Student: The target is a phosphoglycolate phosphatase from Pseudomonadota: MLNIAEYKTIVFDCDGVVLDSNVVKTEAYFRTAKRLGVTDAQAQALVDYHVRLGGISRYHKFDWYLREVLKQPVTKEAIQVWLDTFAGELEEGLMACAMADGLEALKAKTPDAPWMILSGGDQQEIRDLFHKRTLPSGEVLANLFAGGLFGSPDNKDEVLAREKASGHLRLPALFLGDSKYDHEAATNAGLDFVFLSDWTEVADWKAYCEENNIQVLPAIASLLNVK

The starting binder is a nanobody: QVQLVESGGGLVQPRGSLRLSCAASGFTISTAVMSWYRQAPGKEREMVSTIIVSSGRTNYSDSVKGRFTISRDNAKNTVYLHMNSLKPEDTAVYYCNAIRGGKKPWGQGTQVTVSS

A model of the two together, with the target as the first chain:
């Protein structure tokens, strides 16, 4: 069984794990596309691509969208319009979405393990957000993550390999995620993995976790009840 | 300091016209995505029109297509919404919004009331 206190590093995905932000991003993709003048069907195609391709950066999704759906020139300027619009559509939702219960209590149970965030989202956006959001205690959310806040353009495999090589990520380590890519990245890096199910958008997560013998818990607060 | 200031709202008769202005300060609109939103009492804020200022490309919600025109004047750092054929359902507070560099500042809003 899981023994949270034995881990030397704990890695958290952000969306669907620390923040209830999967729906915020899904809605922001739709609103961005609609603001920029596409049909409902085209806006839905972007949302569907985003949901299907968890872990892929927004840059790659907009590159694909412009090229394959909208059939428009893929220039830095065009992509920047989409990136800026999406970031703007996200702001209110990211500030307002629910934060996982039990973060501070879990930190108290893992005093010797630095925590780190490893997200598919934009790194600077996550860093800014975590320095603005506050915990029930009034402390800044970023203060829980002494191991760092990481996101795109770096992919999760690259960050895990780099932080292991530098010694900042020490095994045994645990990855808490809500996606298939989180599981794959954790496995490739030799981390233990727990799937958090309450906020996941993975439609077939039950079958996937069973087929891969993945431990499932509802949320971060569930870890308070393990050894 | 980034600021958007709307003007031009007021009371108008049905089938009348109004022109709203949104003056930007603290940034240039030339690289922004500029939009008009509106909020009627008890309803959510909804997009009315958008202009990608760099290209001049515009779009409109279905409810205003053919009646409203968004435009820009880069020299005055201002965006306009020319509203024709106004209906009572166009009654709302109209807000200017900009997106530039991932920030989304809002104006204070200007009231448009179309008498029934």
């Amino acid at each position: 069984m899981l023994n949270i206190a034995e881990y030397k590093t704990i890695v958290f995905d952000c969306d669907g794990v620390v923040l209830d932000s999967n729906v915020v991003k899904t809605e922001a993709y739709f609103r961005t596309a609609k603001r920029l003048g596409v049909t409902d069907a085209q806006a839905q195609a972007l949302v569907d691509y985003h949901v299907r391709l968890g872990g892929i950066s927004r840059y790659h999704k907009f590159d694909w969208y412009l090229r394959e759906v909208l059939k428009q020139p893929v220039t830095k300027e065009a992509i920047q319009v989409w990136l800026d619009t999406f970031a703007g559509e996200l702001e209110e939702g990211l500030m307002a979405c629910a934060m996982a219960d039990g973060l501070e209590a879990l930190k108290a149970k893992t005093p010797d393990a630095p925590w780190m965030i490893l997200s598919g989202g934009d790194q600077q956006e996550i860093r800014d957000l975590f320095h603005k959001r506050t915990l029930p205690s009034g402390e800044v959310l970023a203060n829980l993550f002494a191991g760092g806040l990481f996101g795109s353009p770096d992919n999760k495999d690259e960050v895990l390999a780099r932080e292991k090589a530098s010694g900042h990520l020490r095994l045994p380590a645990l990855f808490l995620g809500d996606s298939k890519y989180d599981h794959e990245a954790a496995t490739n890096a030799g981390l233990d993995f727990v799937f958090l199910s309450d906020w996941t958008e993975v439609a077939d997560w039950k079958a996937y976790c069973e087929e891969n013998n993945i431990q499932v818990l509802p949320a971060i607060a569930s870890l308070l009840n393990v050894k | 300091q980034v600021q958007l200031v709307e003007s031009g709202g007021g009371l108008v008769q049905p089938r009348g016209s109004l022109r709203l202005s949104c003056a930007a300060s603290g940034f240039t609109i030339s690289t922004a995505v500029m939009s008009w939103y509106r909020q009627a009492p008890g309803k959510e804020r909804e997009m009315v029109s958008t202009i990608i200022v760099s290209s001049g490309r515009t779009n409109y919600s279905d409810s205003v297509k053919g009646r409203f025109t968004i435009s820009r004047d880069n020299a005055k750092n201002t965006v306009y919404l020319h509203m024709n054929s106004l209906k009572p359902e166009d009654t709302a507070v109209y807000y200017c919004n900009a997106i530039r560099g991932g920030k989304k500042p809002w104006g204070q809003g200007t009231q448009v009331t179309v008498s029934s």

How does it sit on the target?

Tutor: All structures and outcomes here are computed rather than measured. Numbering runs sequentially along each chain, not by an antibody scheme.

In the binder's CDR2, Thr50 rests against target Arg35, and Ile52 covers the hydrophobic pair Leu36 and Val81. Binder Asn59 hydrogen-bonds to the backbone of Arg35 and lies against target Gly37. In CDR3, Asn97 also hydrogen-bonds to Arg35, while Ile99 spans target Arg35, Asp84, Thr85 and Gly88. Binder Lys104 touches Gly88 and forms a salt bridge with target Glu89, but sits near the likewise positive Arg35. Binder Lys103 is similarly close to target Lys132.

Student: What does the binder swap Ile52Ala do to affinity?

Tutor: It sharply reduces predicted affinity. Isoleucine reaches target Leu36 and Val81, whereas the alanine variant finds no reliable pose. Shortening the side chain probably removes hydrophobic contact that this design depends on.

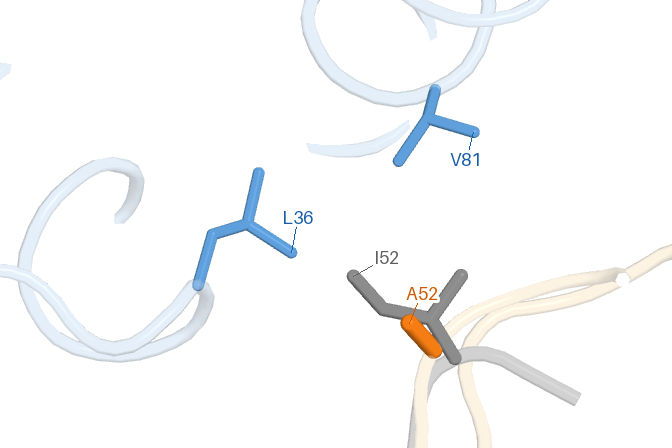
Ile52Ala is overlaid on the earlier pose beside target Leu36 and Val81, with the old side chain gray, the new one orange and target residues blue. Dashes in these pictures mark polar contacts in a single prediction; the text goes by what most predictions agree on, which may be fewer bonds.

Student: Is Arg57Lys an improvement over the starting design?

Tutor: No, predicted binding is on par, so the start remains the current lead. This CDR2 arginine only grazes target Gln72, and lysine grazes Gln72 and Leu36. The charge is the same, and neither makes substantial contact.

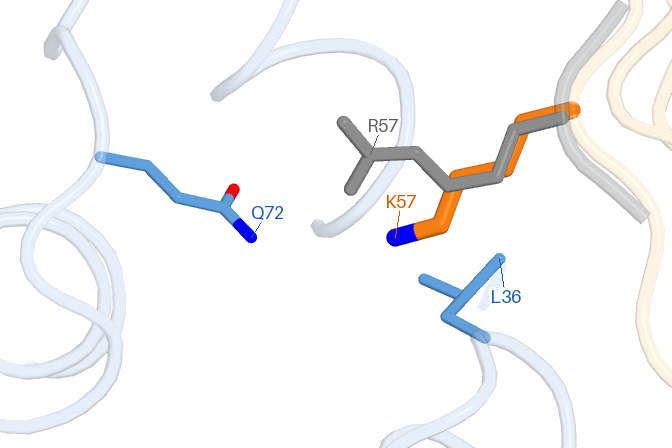
Arg57Lys is shown with target Leu36 and Gln72.

Student: If the Arg100Val variant were made, would it lose grip?

Tutor: No, its grip is predicted to tighten greatly, and it becomes the current lead. Neither residue at this CDR3 position touches the target consistently, so the contacts don't explain the gain.

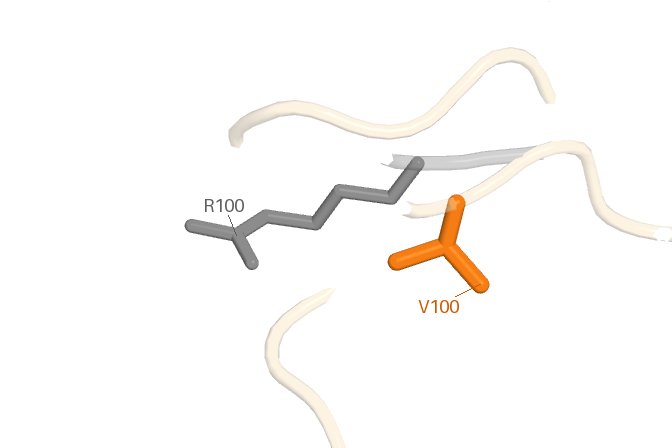
Arg100Val is shown with no target residue close enough to draw.

Student: What do Val33Ile, Ile52Ala and Asn59Phe together do to affinity?

Tutor: They raise predicted affinity, and all three carry forward. In CDR1, Ile33 settles against target Asp84 and Thr85, where valine makes only glancing contacts. Ala52 keeps target Val81 but loses Leu36, while Phe59 gives up asparagine's backbone hydrogen bond and covers both. Among other shifts, binder Met47 gains target Gly37, and binder Tyr37 loses a hydrogen bond to Arg35.

The phenyl ring may take over Ile52's hydrophobic role, which would explain why alanine is now tolerated, but no single swap can be credited.

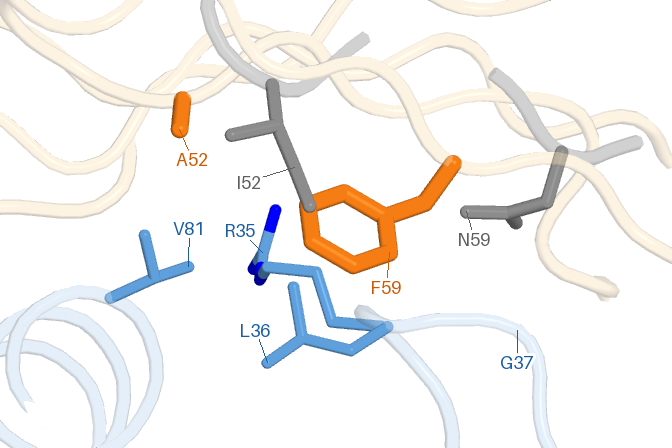
Asn59Phe and Ile52Ala are shown with target Arg35, Leu36, Gly37 and Val81.

Student: Does combining Ile33Leu, Thr50Arg and Phe59Leu improve on the current lead?

Tutor: No, it's a large step backward in predicted binding, with no dependable pose. In the lead, Thr50 hydrogen-bonds to the backbone of target Arg35. A long, positive replacement could crowd and repel that arginine, although the contacts of Ile33 and Phe59 are also at stake.

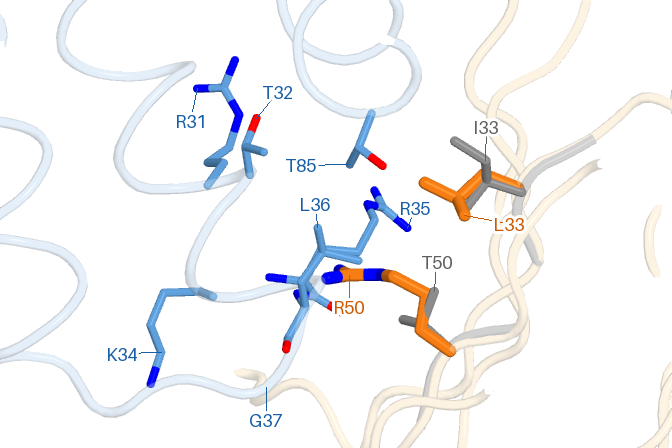
Thr50Arg and Ile33Leu are overlaid on the earlier pose near target residues including Arg35, Leu36 and Thr85.

Student: Would a variant with Thr31Ser, Ala32Ser and Arg57Ile lose grip?

Tutor: No, its modelled grip tightens, making it the current lead. Where arginine only skims the surface, Ile57 lies against target Glu77 and Val81, plausibly extending the hydrophobic cover. Binder Thr50 also gains target Leu36. CDR1 positions 31 and 32 make no lasting contact before or after, though they could contribute indirectly.

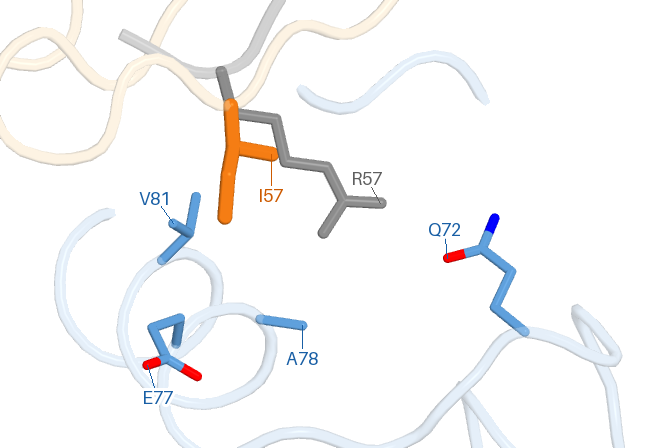
Arg57Ile is shown with target Gln72, Glu77, Ala78 and Val81.

Student: How do Ile57Leu, Phe59Trp and Asn97Tyr together affect affinity?

Tutor: Predicted affinity falls steeply, and no convincing pose emerges. The lead's Ile57 and Phe59 both meet target Val81, and Asn97 hydrogen-bonds to Arg35. Two bulkier side chains and altered branching may spoil that fit, but their effects can't be separated here.

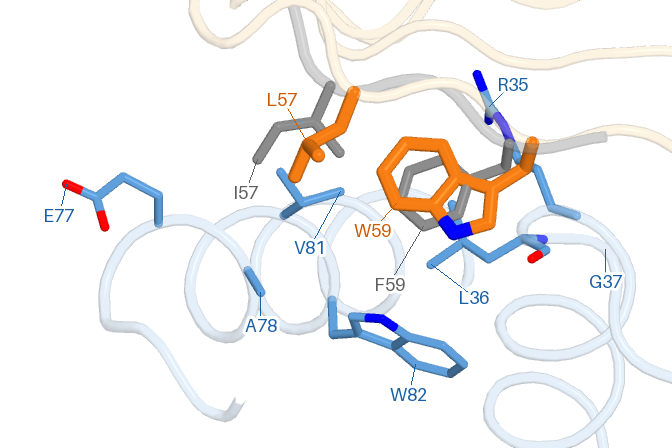
Phe59Trp and Ile57Leu are shown with target residues including Leu36, Glu77, Val81 and Trp82.

Student: Is the variant with Ala52Val, Phe59Leu and Gly102Tyr an improvement?

Tutor: No, it's predicted to bind far worse, and its placement is uncertain. Two swaps reshape the surface that meets target Leu36 and Val81. The third puts a large ring in CDR3, where glycine just brushes target Glu91. Any of them could be responsible.

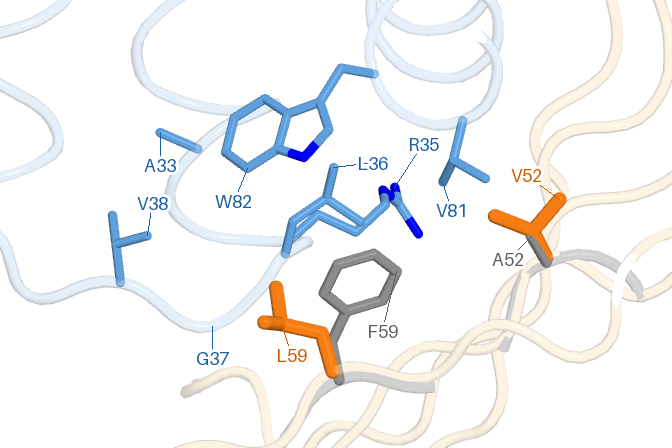
Phe59Leu and Ala52Val are overlaid on the earlier pose near target residues including Leu36, Val81 and Trp82.

Student: Would Phe59Ile alone loosen the grip?

Tutor: Yes, the predicted grip loosens. Phenylalanine bridges target Leu36 and Val81, but isoleucine reaches only Leu36. Binder Met47 also loses Gly37, and Thr50 loses Leu36. Being hydrophobic seems insufficient here without the ring's reach and shape.

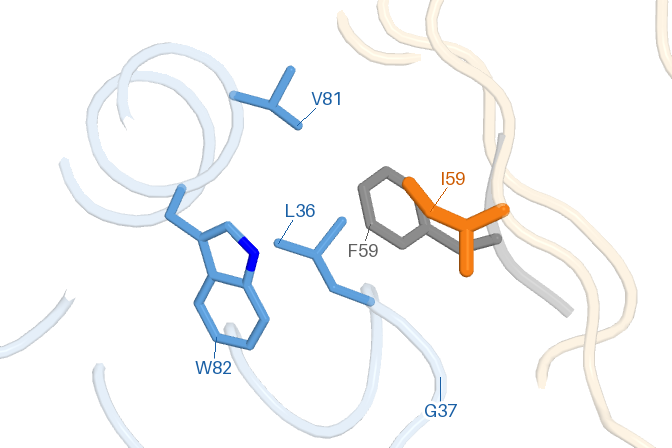
Phe59Ile is shown with target Leu36, Gly37, Val81 and Trp82.

Student: What happens to affinity with Thr50Asp, Phe59Tyr and Ile99Val?

Tutor: It's predicted to drop greatly, with no trustworthy pose. Aspartate brings a charge beside target Leu36, tyrosine adds a hydroxyl at the hydrophobic patch, and valine shortens a side chain spanning target Arg35, Thr85, Gly88 and Glu89. Each is a plausible cost, but none is isolated.

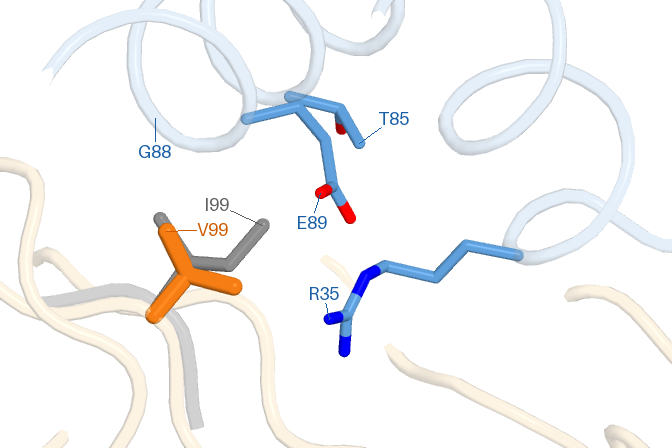
Ile99Val is overlaid on the earlier pose beside target Arg35, Thr85, Gly88 and Glu89.

Student: Do Ile33Leu, Phe59Tyr and Asn97Thr together beat the current lead?

Tutor: No, they're a major setback for predicted binding and leave the pose unresolved. In this lead, Ile33 only grazes target Arg35 and Thr85. Disturbing Phe59's packing or Asn97's hydrogen bond is easier to picture as the cause, but that remains an inference.

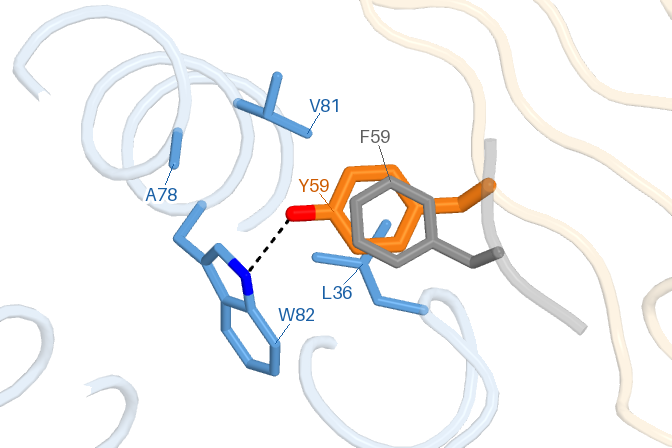
Phe59Tyr is shown with target Leu36, Ala78, Val81 and Trp82.

Student: If Thr50Val were made, would the binder lose grip?

Tutor: Yes, its grip is expected to loosen greatly. Valine is about threonine's size and touches target Arg35 and Leu36, but it lacks the hydroxyl, and the hydrogen bond to Arg35's backbone disappears. Binder Tyr37 and Met47 lose their contacts with Arg35 too. That suggests the bond positions the surrounding interface.

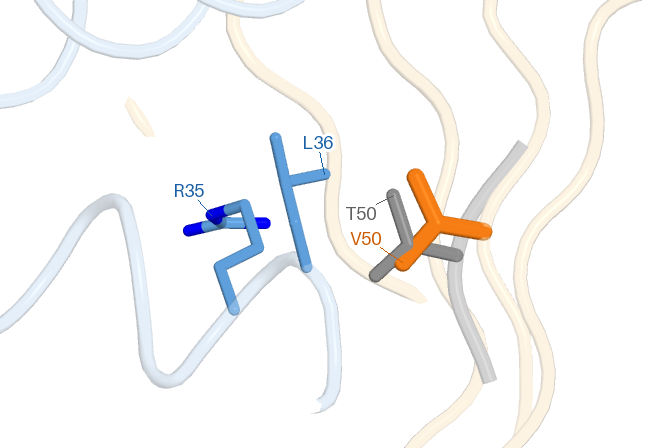
Thr50Val is shown with target Arg35 and Leu36.

Student: What does Thr50Ile do to affinity?

Tutor: It greatly reduces predicted affinity, and no clear pose results. Isoleucine's side chain cannot make threonine's hydrogen bond either, and its extra bulk may crowd target Arg35 and Leu36.

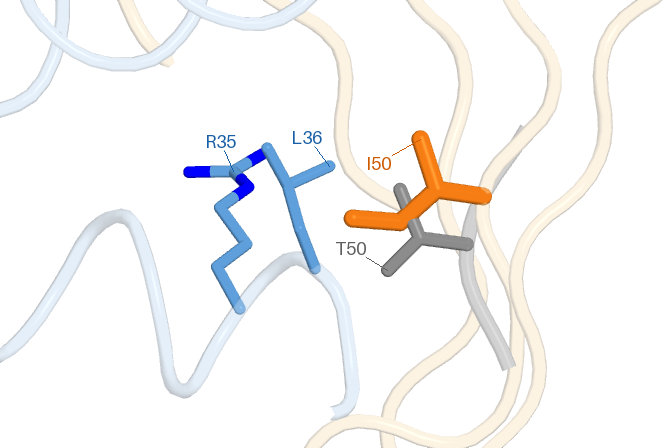
Thr50Ile is shown with target Arg35 and Leu36.

Student: Is Asn97Tyr by itself an improvement?

Tutor: No, it's a step backward in predicted binding. Tyrosine leans on target Arg35 instead of hydrogen-bonding to it. Binder Ile33 gains a backbone hydrogen bond to Arg35 and contact with Asp84 and Thr85, but Tyr37 loses Arg35 and Ile99 loses Thr85. The gains apparently don't repay the losses.

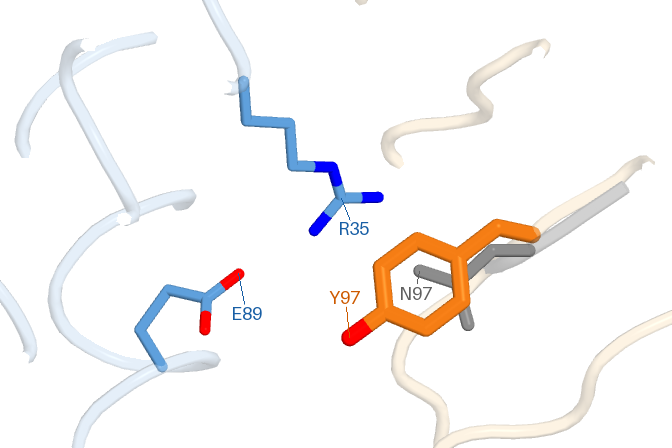
Asn97Tyr is shown with target Arg35 and Glu89.

Student: Would the Ile99Tyr variant lose grip?

Tutor: Yes, its computed grip loosens. Tyrosine keeps isoleucine's contacts with target Arg35, Thr85, Gly88 and Glu89 and adds hydrogen bonds to Arg35 and Glu89, so the contacts don't explain the decline. Stripping water from those polar groups might cost more than the bonds return.

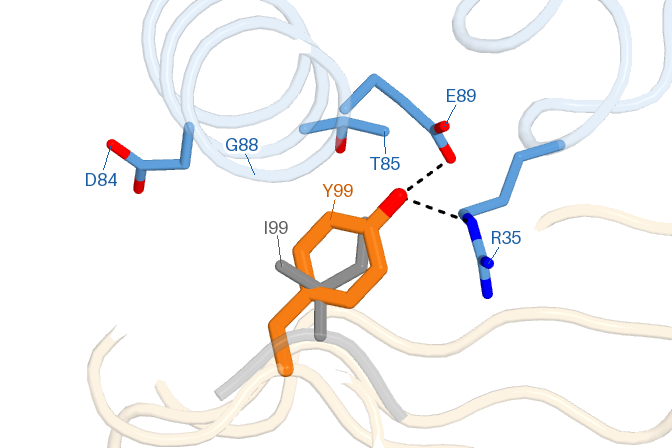
Ile99Tyr is shown with target Arg35, Asp84, Thr85, Gly88 and Glu89.

Student: How does Ile33Thr affect affinity?

Tutor: It reduces predicted affinity. Both residues only brush target Arg35 and Thr85, so the effect may be indirect. Binder Thr50 loses Leu36 and Ile99 loses Glu89, although binder Val53 gains target Asp84.

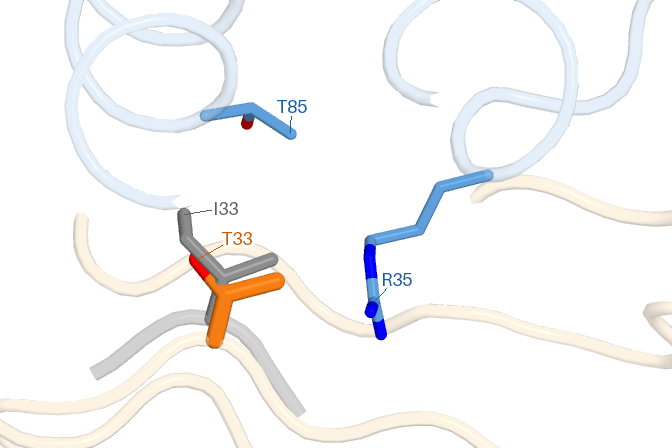
Ile33Thr is shown with target Arg35 and Thr85.

Student: Which design comes out best overall?

Tutor: The one carrying Thr31Ser, Ala32Ser, Val33Ile, Ile52Ala, Arg57Ile, Asn59Phe and Arg100Val. It has a confidently modelled interface and is predicted to bind far better than the start. Its sequence is: QVQLVESGGGLVQPRGSLRLSCAASGFTISSSIMSWYRQAPGKEREMVSTIAVSSGITFYSDSVKGRFTISRDNAKNTVYLHMNSLKPEDTAVYYCNAIVGGKKPWGQGTQVTVSS

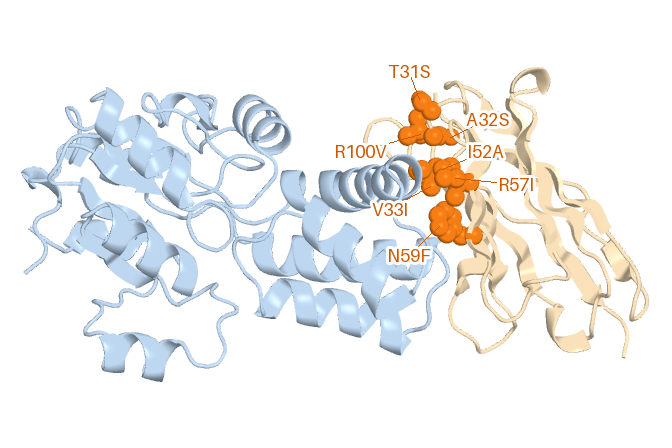
The final complex shows the target in pale blue and the binder in pale orange, with side chains that differ from the start as orange spheres.

Student: So what does this target want from a binder?

Tutor: The predictions favor small polar partners around target Arg35. Binder Ser35 and Asn97 hydrogen-bond to it, Thr50 bonds to its backbone, and the framework residues Tyr37 and Met47 rest against it.

They also favor hydrophobic cover over target Leu36 and Val81, with binder Phe59 bridging the two and Ala52 and Ile57 alongside. In CDR3, the preferred design has aliphatic Ile99 against the target helix bearing Thr85, Gly88 and Glu89, and keeps Lys104's salt bridge to Glu89. Valine is strongly preferred over arginine at binder position 100, despite making no steady contact.

The predictions argue against replacing Thr50 with a purely hydrophobic residue, trading Phe59's ring for isoleucine, putting tyrosine at 97 or 99, or putting threonine at 33. Shrinking Ile52 fares badly alone and is tolerated in a combination that covers the same patch, so a swap has to be judged together with its neighbours.